The target is a DUF6894 domain-containing protein from an unclassified Rhizobium, possibly just one domain of it.

Target sequence: MQTLFLHLRKGDVIVRDAEGQDFETILAAKDAAAGSLREISAEQLIANQRLLIDSIEIRDAQDRLLATVNTDETILPLLPWRLQKA

Starting antibody Fv, with the heavy chain (HC) and light chain (LC) each numbered sequentially: VH: EVKLVESGGGLVQPGGSLRLACATSGFNFENSKLSWVRQPPGKALEWLGFIRQKTRSYTTEYSASVKGRFTISRDNSQSSLYLQMNTLRAEDSATYYCARSMHPPFYHFKYWGQGTLVTVSA VL: DIVMTQSPSSLAVSAGEKVTMNCKSSQSLYHSIQERYLLAWYQQKPGQSPKLLIYWASTRESGVPDRFTGSGSGTDFALTISSVQAEDLAVYYCKQELSLYTFGGGTKLEIK

Co-folded model of the target and the binder:
Amino acid sequence: MQTLFLHLRKGDVIVRDAEGQDFETILAAKDAAAGSLREISAEQLIANQRLLIDSIEIRDAQDRLLATVNTDETILPLLPWRLQKA
Amino acid sequence: EVKLVESGGGLVQPGGSLRLACATSGFNFENSKLSWVRQPPGKALEWLGFIRQKTRSYTTEYSASVKGRFTISRDNSQSSLYLQMNTLRAEDSATYYCARSMHPPFYHFKYWGQGTLVTVSA
Amino acid sequence: DIVMTQSPSSLAVSAGEKVTMNCKSSQSLYHSIQERYLLAWYQQKPGQSPKLLIYWASTRESGVPDRFTGSGSGTDFALTISSVQAEDLAVYYCKQELSLYTFGGGTKLEIK
Repeated sequence: MQTLFLHLRKGDVIVRDAEGQDFETILAAKDAAAGSLREISAEQLIANQRLLIDSIEIRDAQDRLLATVNTDETILPLLPWRLQKA
Repeated sequence: EVKLVESGGGLVQPGGSLRLACATSGFNFENSKLSWVRQPPGKALEWLGFIRQKTRSYTTEYSASVKGRFTISRDNSQSSLYLQMNTLRAEDSATYYCARSMHPPFYHFKYWGQGTLVTVSA
Repeated sequence: DIVMTQSPSSLAVSAGEKVTMNCKSSQSLYHSIQERYLLAWYQQKPGQSPKLLIYWASTRESGVPDRFTGSGSGTDFALTISSVQAEDLAVYYCKQELSLYTFGGGTKLEIK
């Protein structure tokens, strides 16, 4: 069980998670971050707006970057095949 | 669609107890922080307390006005939030709302129920 | 405890007029880690549940019309409606989010 911080990145700006969350594994934190990005993206799409959040950075209490979960990599697999093609 | 529906309101005598429920759907309930807010008729909104998500061990916080008398709980298998109200007083008469905070770092209440009315009357 | 004071308690304006209502906190709402003012504004139309308008003092929630603008810093915050419409009839509440939650007393907006 470790406290990790899920910070939002929008361009060059980071909105920091002040409280943090307790996770048993880094994988659990990555899953939570992906869920948050899906929810944010769904709300922006319903509002007919561009997806504004680029990623969630997962950091420890010493501000060390442990993982990054990107919005595009989270959302792209949920899209029709033609939209996934690189 | 995110949905919150309060129930359990009604008429109760002073000193009585009442249990409110908030049935939810359309979001990951277990990973959501949830609040109770009340509004006496014609008066301002008053935050009562919240229960945190799984990653914060479901801990609770209460406003001073209800601490010790009200208890917030959740049933994650039923995606339901509860408010147990004990030792009710006339000033507890209000419409009671449940509200959901977005995921961190957001603390604002984006989603609200429609409210349930509690009347405490002798 | 953080005390929130809203002013005025009520006002009436004609459609198309600009309205500014104020919210004052007993201490700064700045969160040093988030580097944000943790203040939100809510609209409550008659017979309805509150609806989020503004968070982080000045960030407009999705779907909220551009005529709603949040401003301020420190302990002094304002909600401005640049051209009031009939559907803006409501009570407006500010809420601090720095230390638990506290709502202001509300500002009732009426349209003449």

All structures and binding changes here are computed predictions, not measurements.

## Variant 1

What does HC R56→Y / HC R100→Y / LC I33→V do to the starting design?

The modelled interaction gets weaker. Originally, HC R56 in CDR-H2 and HC R100 in CDR-H3 form salt bridges with target E19 and E39, while LC I33 in CDR-L1 rests against target A18. The variant has no reliable placement, but neutral tyrosines cannot form those bridges, which may explain the loss.

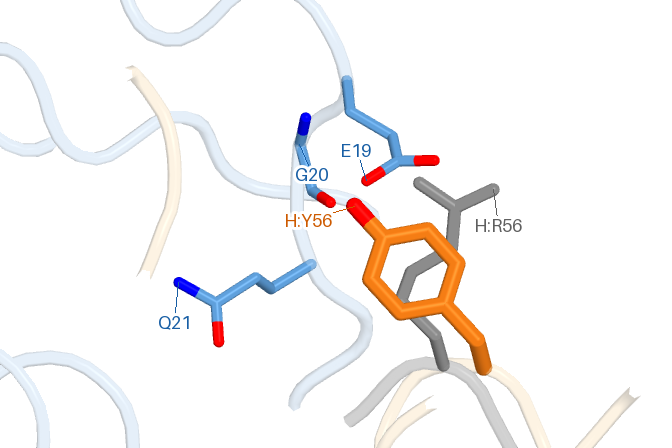
HC R56→Y overlaid on the earlier pose near target E19, G20 and Q21, with the old side chain gray, the new one orange and target residues blue. Here and below, any dashes link polar atoms that lie close in one sampled model; the text counts only contacts that most of the models share.

## Variant 2

How does the starting design respond to HC R100→W / HC P104→Y?

Predicted binding weakens, and the pose becomes uncertain. HC R100 gives up the charge that pairs with target E39. HC P104, which only grazes target D17 and Q21, becomes a large aromatic that could reshape CDR-H3. Either could be responsible.

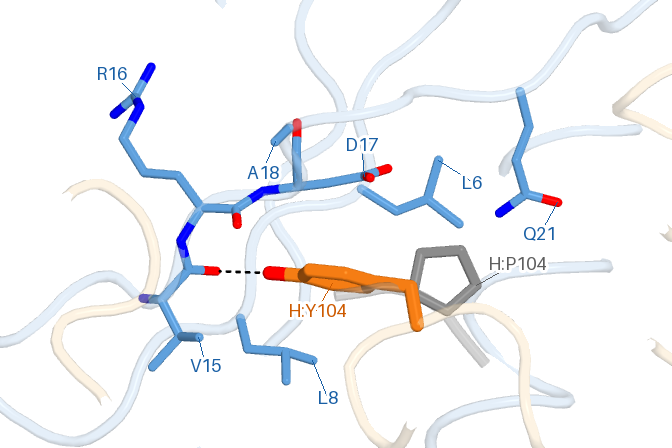
HC P104→Y near target L6, D17 and Q21.

## Variant 3

What follows from HC F109→W / HC Y111→A, both in CDR-H3?

The modelled interaction gets stronger, making this the current lead. The contacts do not explain why: HC 109 has no lasting target contact before or after, and alanine removes the hydrogen bond from HC Y111 to target E43.

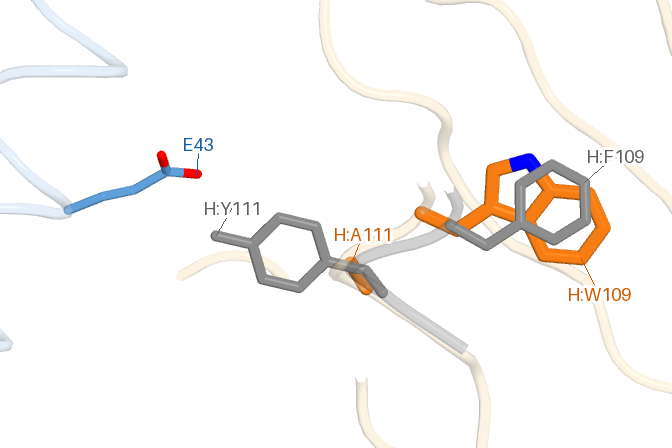
HC Y111→A and HC F109→W with target E43.

## Variant 4

How does the current lead fare with HC T55→K / HC H103→Y?

The result is a weaker modelled interaction. In the lead, HC T55 in CDR-H2 hydrogen-bonds to target Q21, packs against Q21 and F23, and pairs backbone to backbone with D22. HC H103 lies along the target helix at S36, E39 and I40, hydrogen-bonding to E39. The variant cannot be placed reliably; longer or bulkier side chains may disturb these close fits.

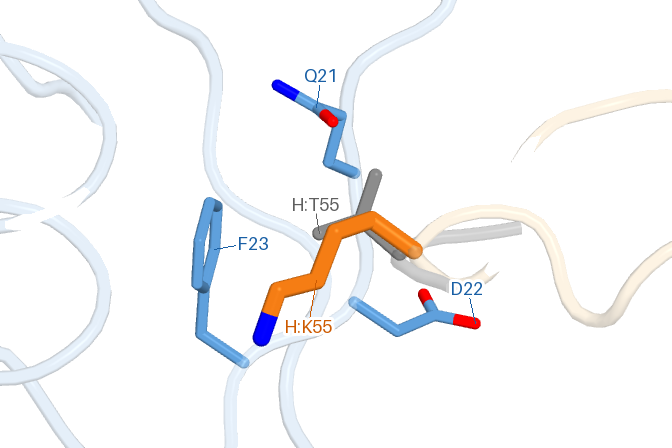
HC T55→K beside target Q21, D22 and F23.

## Variant 5

What is the effect of HC P105→G / LC Q34→K?

The modelled interaction stays about the same, so the current lead stands. Glycine gives up the proline's packing against target strand residues L8 and V15. In CDR-L1, lysine keeps the glutamine's hydrogen bond to the backbone of target R16. Elsewhere, HC M102 reaches target I40 and HC H103 trades packing for a hydrogen bond at S36, perhaps compensating, while LC S62 loses its bond to target Q49.

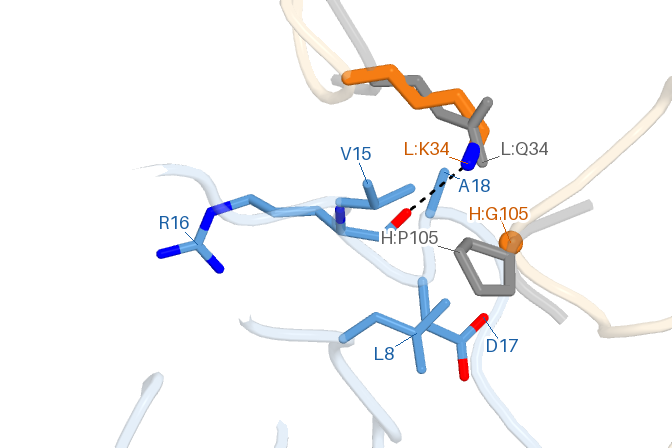
LC Q34→K and HC P105→G near target L8, V15 and R16.

## Variant 6

What happens with HC R56→H / HC P105→G / LC R36→Y?

Computed binding gets weaker. HC R56 only skims the target in the current lead, whereas histidine packs against target Q21 and hydrogen-bonds to the G20 backbone. LC 36 remains marginal near target V13 and V15. Glycine again loses the L8 and V15 packing, but variant 5 tolerated that, so the cause is unclear.

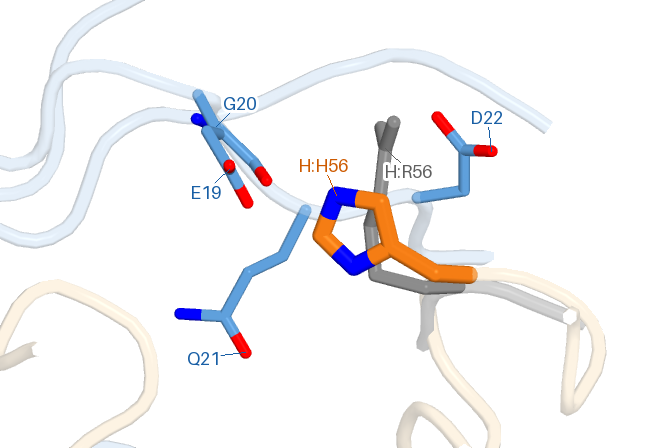
HC R56→H beside target G20 and Q21.

## Variant 7

Where does HC F27→Q / HC R56→D leave the interaction?

In the model it is much weaker, with no dependable pose. HC F27 in CDR-H1 hardly reaches target E39, though its ring may support the loop. Aspartate at HC 56 would sit near target E19 and D22, so charge repulsion is plausible.

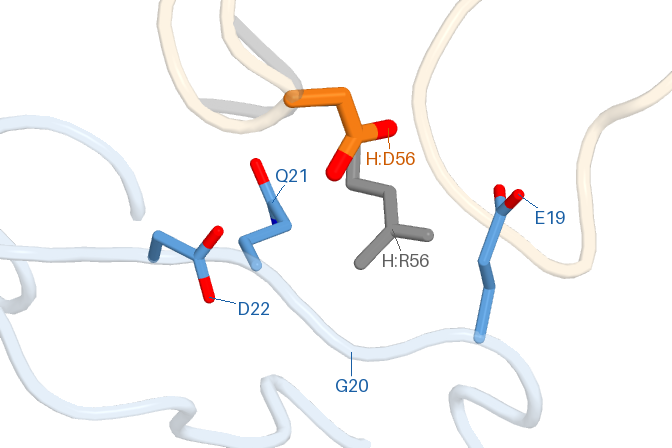
HC R56→D overlaid on the earlier pose near target E19 and D22.

## Variant 8

What comes of HC F27→R / LC Q34→D / LC S62→Y?

The modelled interaction weakens sharply, leaving the pose unresolved. HC F27 again loses its ring. Aspartate is poorly suited to copying the hydrogen bond from LC Q34 to the target R16 backbone, and tyrosine may be too large where LC S62, in CDR-L2, bonds to target Q49.

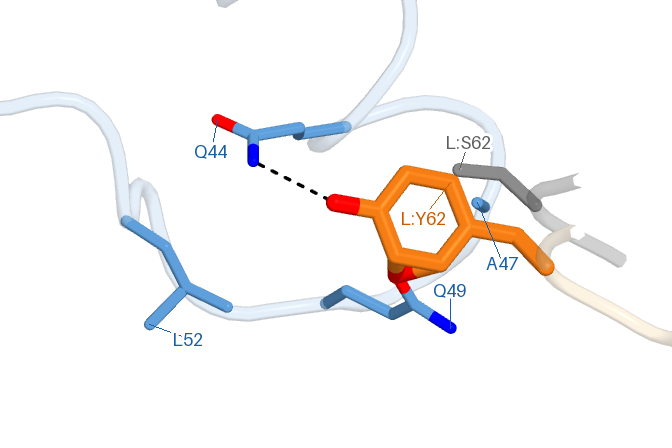
LC S62→Y near target Q44, A47 and Q49.

## Variant 9

How does HC T55→K / LC S62→H compare with the current lead?

Its predicted interaction is far weaker, and its placement uncertain. The replacements remove small hydroxyl side chains that bond to target Q21 and Q49. Both recur in weakened variants, suggesting that these sites prefer compact residues, although neither is tested alone.

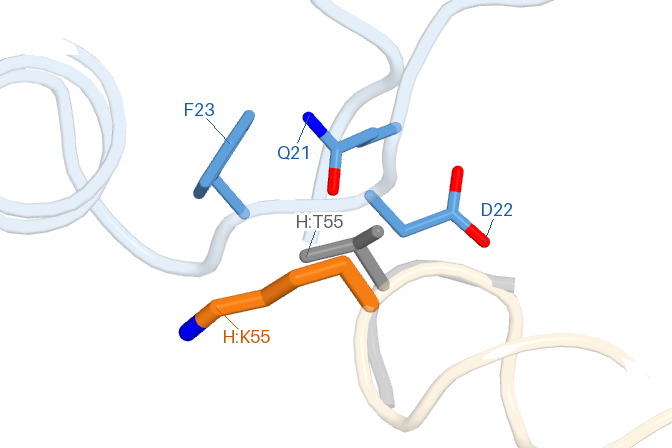
HC T55→K next to target Q21, D22 and F23.

## Variant 10

What does HC R56→K / HC M102→F change?

It strengthens the modelled interaction and becomes the current lead. Lysine keeps a positive charge near target E19 and D22, with only light contact. In CDR-H3, methionine packs against target E43, while phenylalanine covers both E43 and I40, plausibly burying more of the helix. LC I33 also gains packing against target R16.

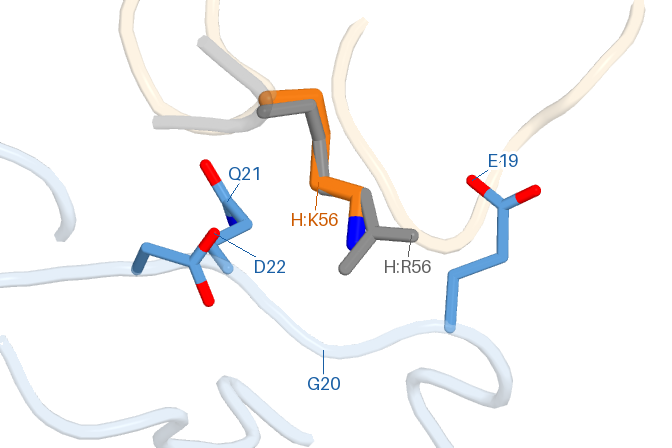
HC R56→K near target E19 and D22.

## Variant 11

What results from HC R100→D / HC P104→V / HC Y107→H in CDR-H3?

Modelled binding turns weaker. Valine gains packing against target D17 and Q21, but histidine loses the tyrosine's faint contact with A18 and E19. Aspartate abolishes the salt bridge to target E39 and brings negative charge toward an acidic helix. All three variants replacing HC R100 weaken, which suggests that its charge matters.

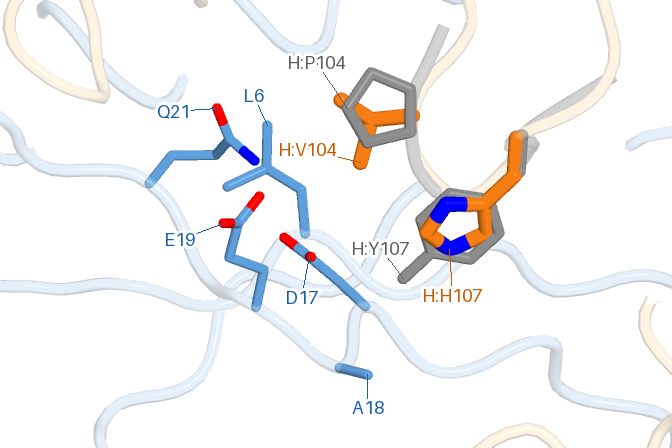
HC P104→V and HC Y107→H near target D17, E19 and Q21.

## Variant 12

How do three CDR-H3 replacements, HC P105→F / HC F106→Y / HC K110→Y, play out?

They make the modelled interaction weaker. HC 105 shifts from target L8 and V15 through D17 to L6, L8, S36, I40 and I56, and HC 106 adds V15 to its L8 contact. However, HC 110 trades its salt bridge with target E43 for a hydrogen bond, and HC H103 stops packing against E39. These losses may outweigh the hydrophobic gains.

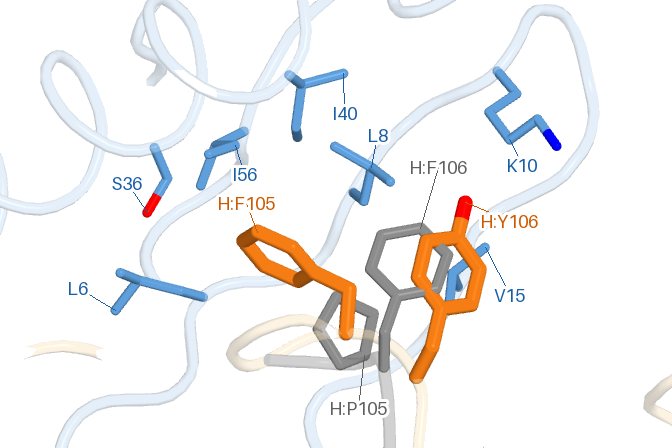
HC P105→F and HC F106→Y near target L6, L8, V15 and I40.

## Variant 13

What is the outcome of HC F102→L / LC I33→W?

Predicted binding becomes much weaker. Leucine loses target I40 and scarcely reaches E43. Tryptophan keeps the isoleucine's contacts with target R16 and A18, adding H7 and a hydrogen bond to the D17 backbone. Lost helix packing is a plausible cause, though the bulky tryptophan could also strain the fit.

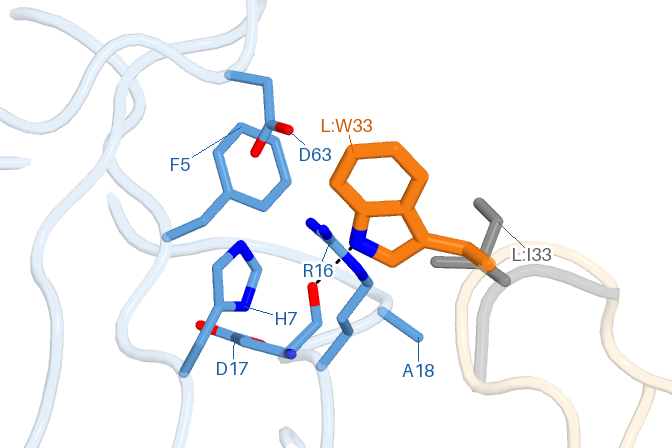
LC I33→W near target H7, R16, D17 and A18.

## Variant 14

What happens on making HC F106→E / HC A111→Y?

A stronger modelled interaction makes this the current lead. Phenylalanine packs only against target L8; glutamate keeps that contact, adds V15 and forms a salt bridge with K10. The restored HC Y111 merely brushes target E43, so the new charge pair is the likelier contributor, though it is not isolated.

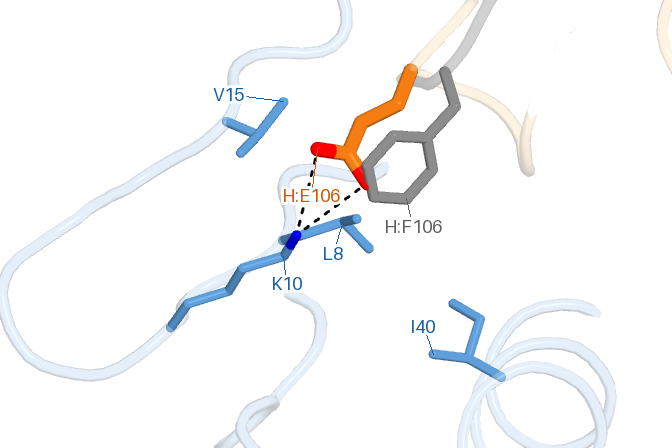
HC F106→E near target L8, K10 and V15.

## Variant 15

What does HC N31→H / HC P104→M / LC I33→K do?

The modelled interaction gets stronger, and these replacements are kept. In CDR-H1, histidine turns a glancing contact into packing and a hydrogen bond with target E39. Where proline only grazes target Q21, flexible methionine packs against L6, Q21 and A32, and its backbone bonds to S36. Lysine loses the packing against target A18 and only skims R16, so the HC changes seem the likelier source of the gain.

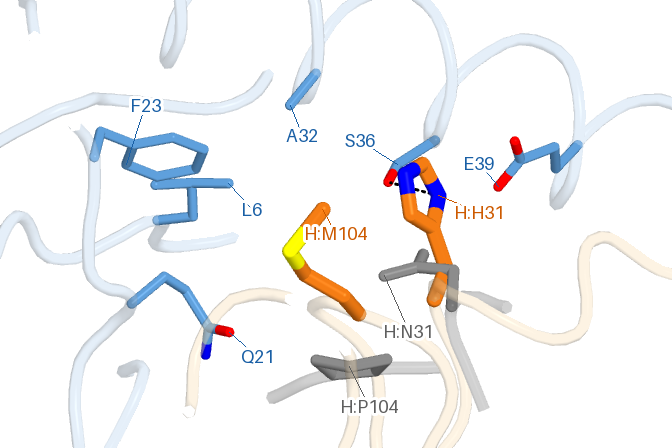
HC P104→M and HC N31→H near target L6, Q21, A32, S36 and E39.

## What the predictions favor

Variant 15 is the best overall, with a confidently modelled interface and much stronger predicted binding than the start. It carries HC N31→H / HC R56→K / HC M102→F / HC P104→M / HC F106→E / HC F109→W / LC I33→K.

Final sequence: VH: EVKLVESGGGLVQPGGSLRLACATSGFNFEHSKLSWVRQPPGKALEWLGFIRQKTKSYTTEYSASVKGRFTISRDNSQSSLYLQMNTLRAEDSATYYCARSFHMPEYHWKYWGQGTLVTVSA VL: DIVMTQSPSSLAVSAGEKVTMNCKSSQSLYHSKQERYLLAWYQQKPGQSPKLLIYWASTRESGVPDRFTGSGSGTDFALTISSVQAEDLAVYYCKQELSLYTFGGGTKLEIK

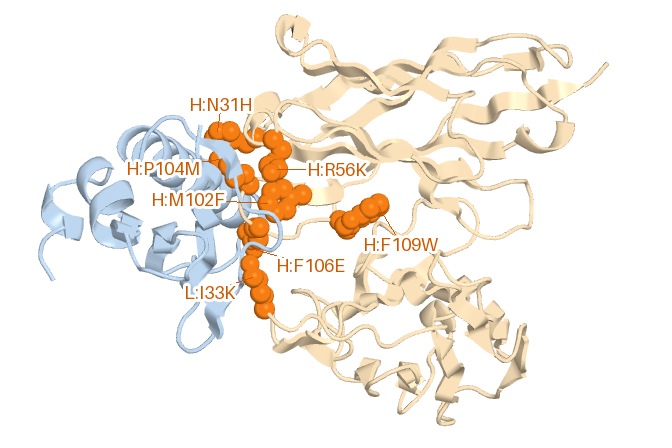
The final complex, with the target pale blue, the binder pale orange and side chains that differ from the start as orange spheres.

The predictions favor matching the target's charges. In the final model, HC R52, K56 and R100 pair with target E19, D22 and E43, and HC E106 with target K10. Polar HC N28, H31 and H103 hydrogen-bond to target E39.

Between the target's helix and strands, the predictions favor nonpolar HC M104 and P105, which together cover L6, L8, A32 and I56. HC F102 accompanies a gain but has no firm contact in the final model. Small hydroxyl residues appear to suit HC 55, against target Q21 to F23, and LC 62, beside target Q49.

The changes to avoid, each seen only in combination, are acidic residues at HC 56 or 100, loss of the positive charge at HC 100 or 110, loss of the HC F27 ring, and larger side chains at HC 55 or LC 62.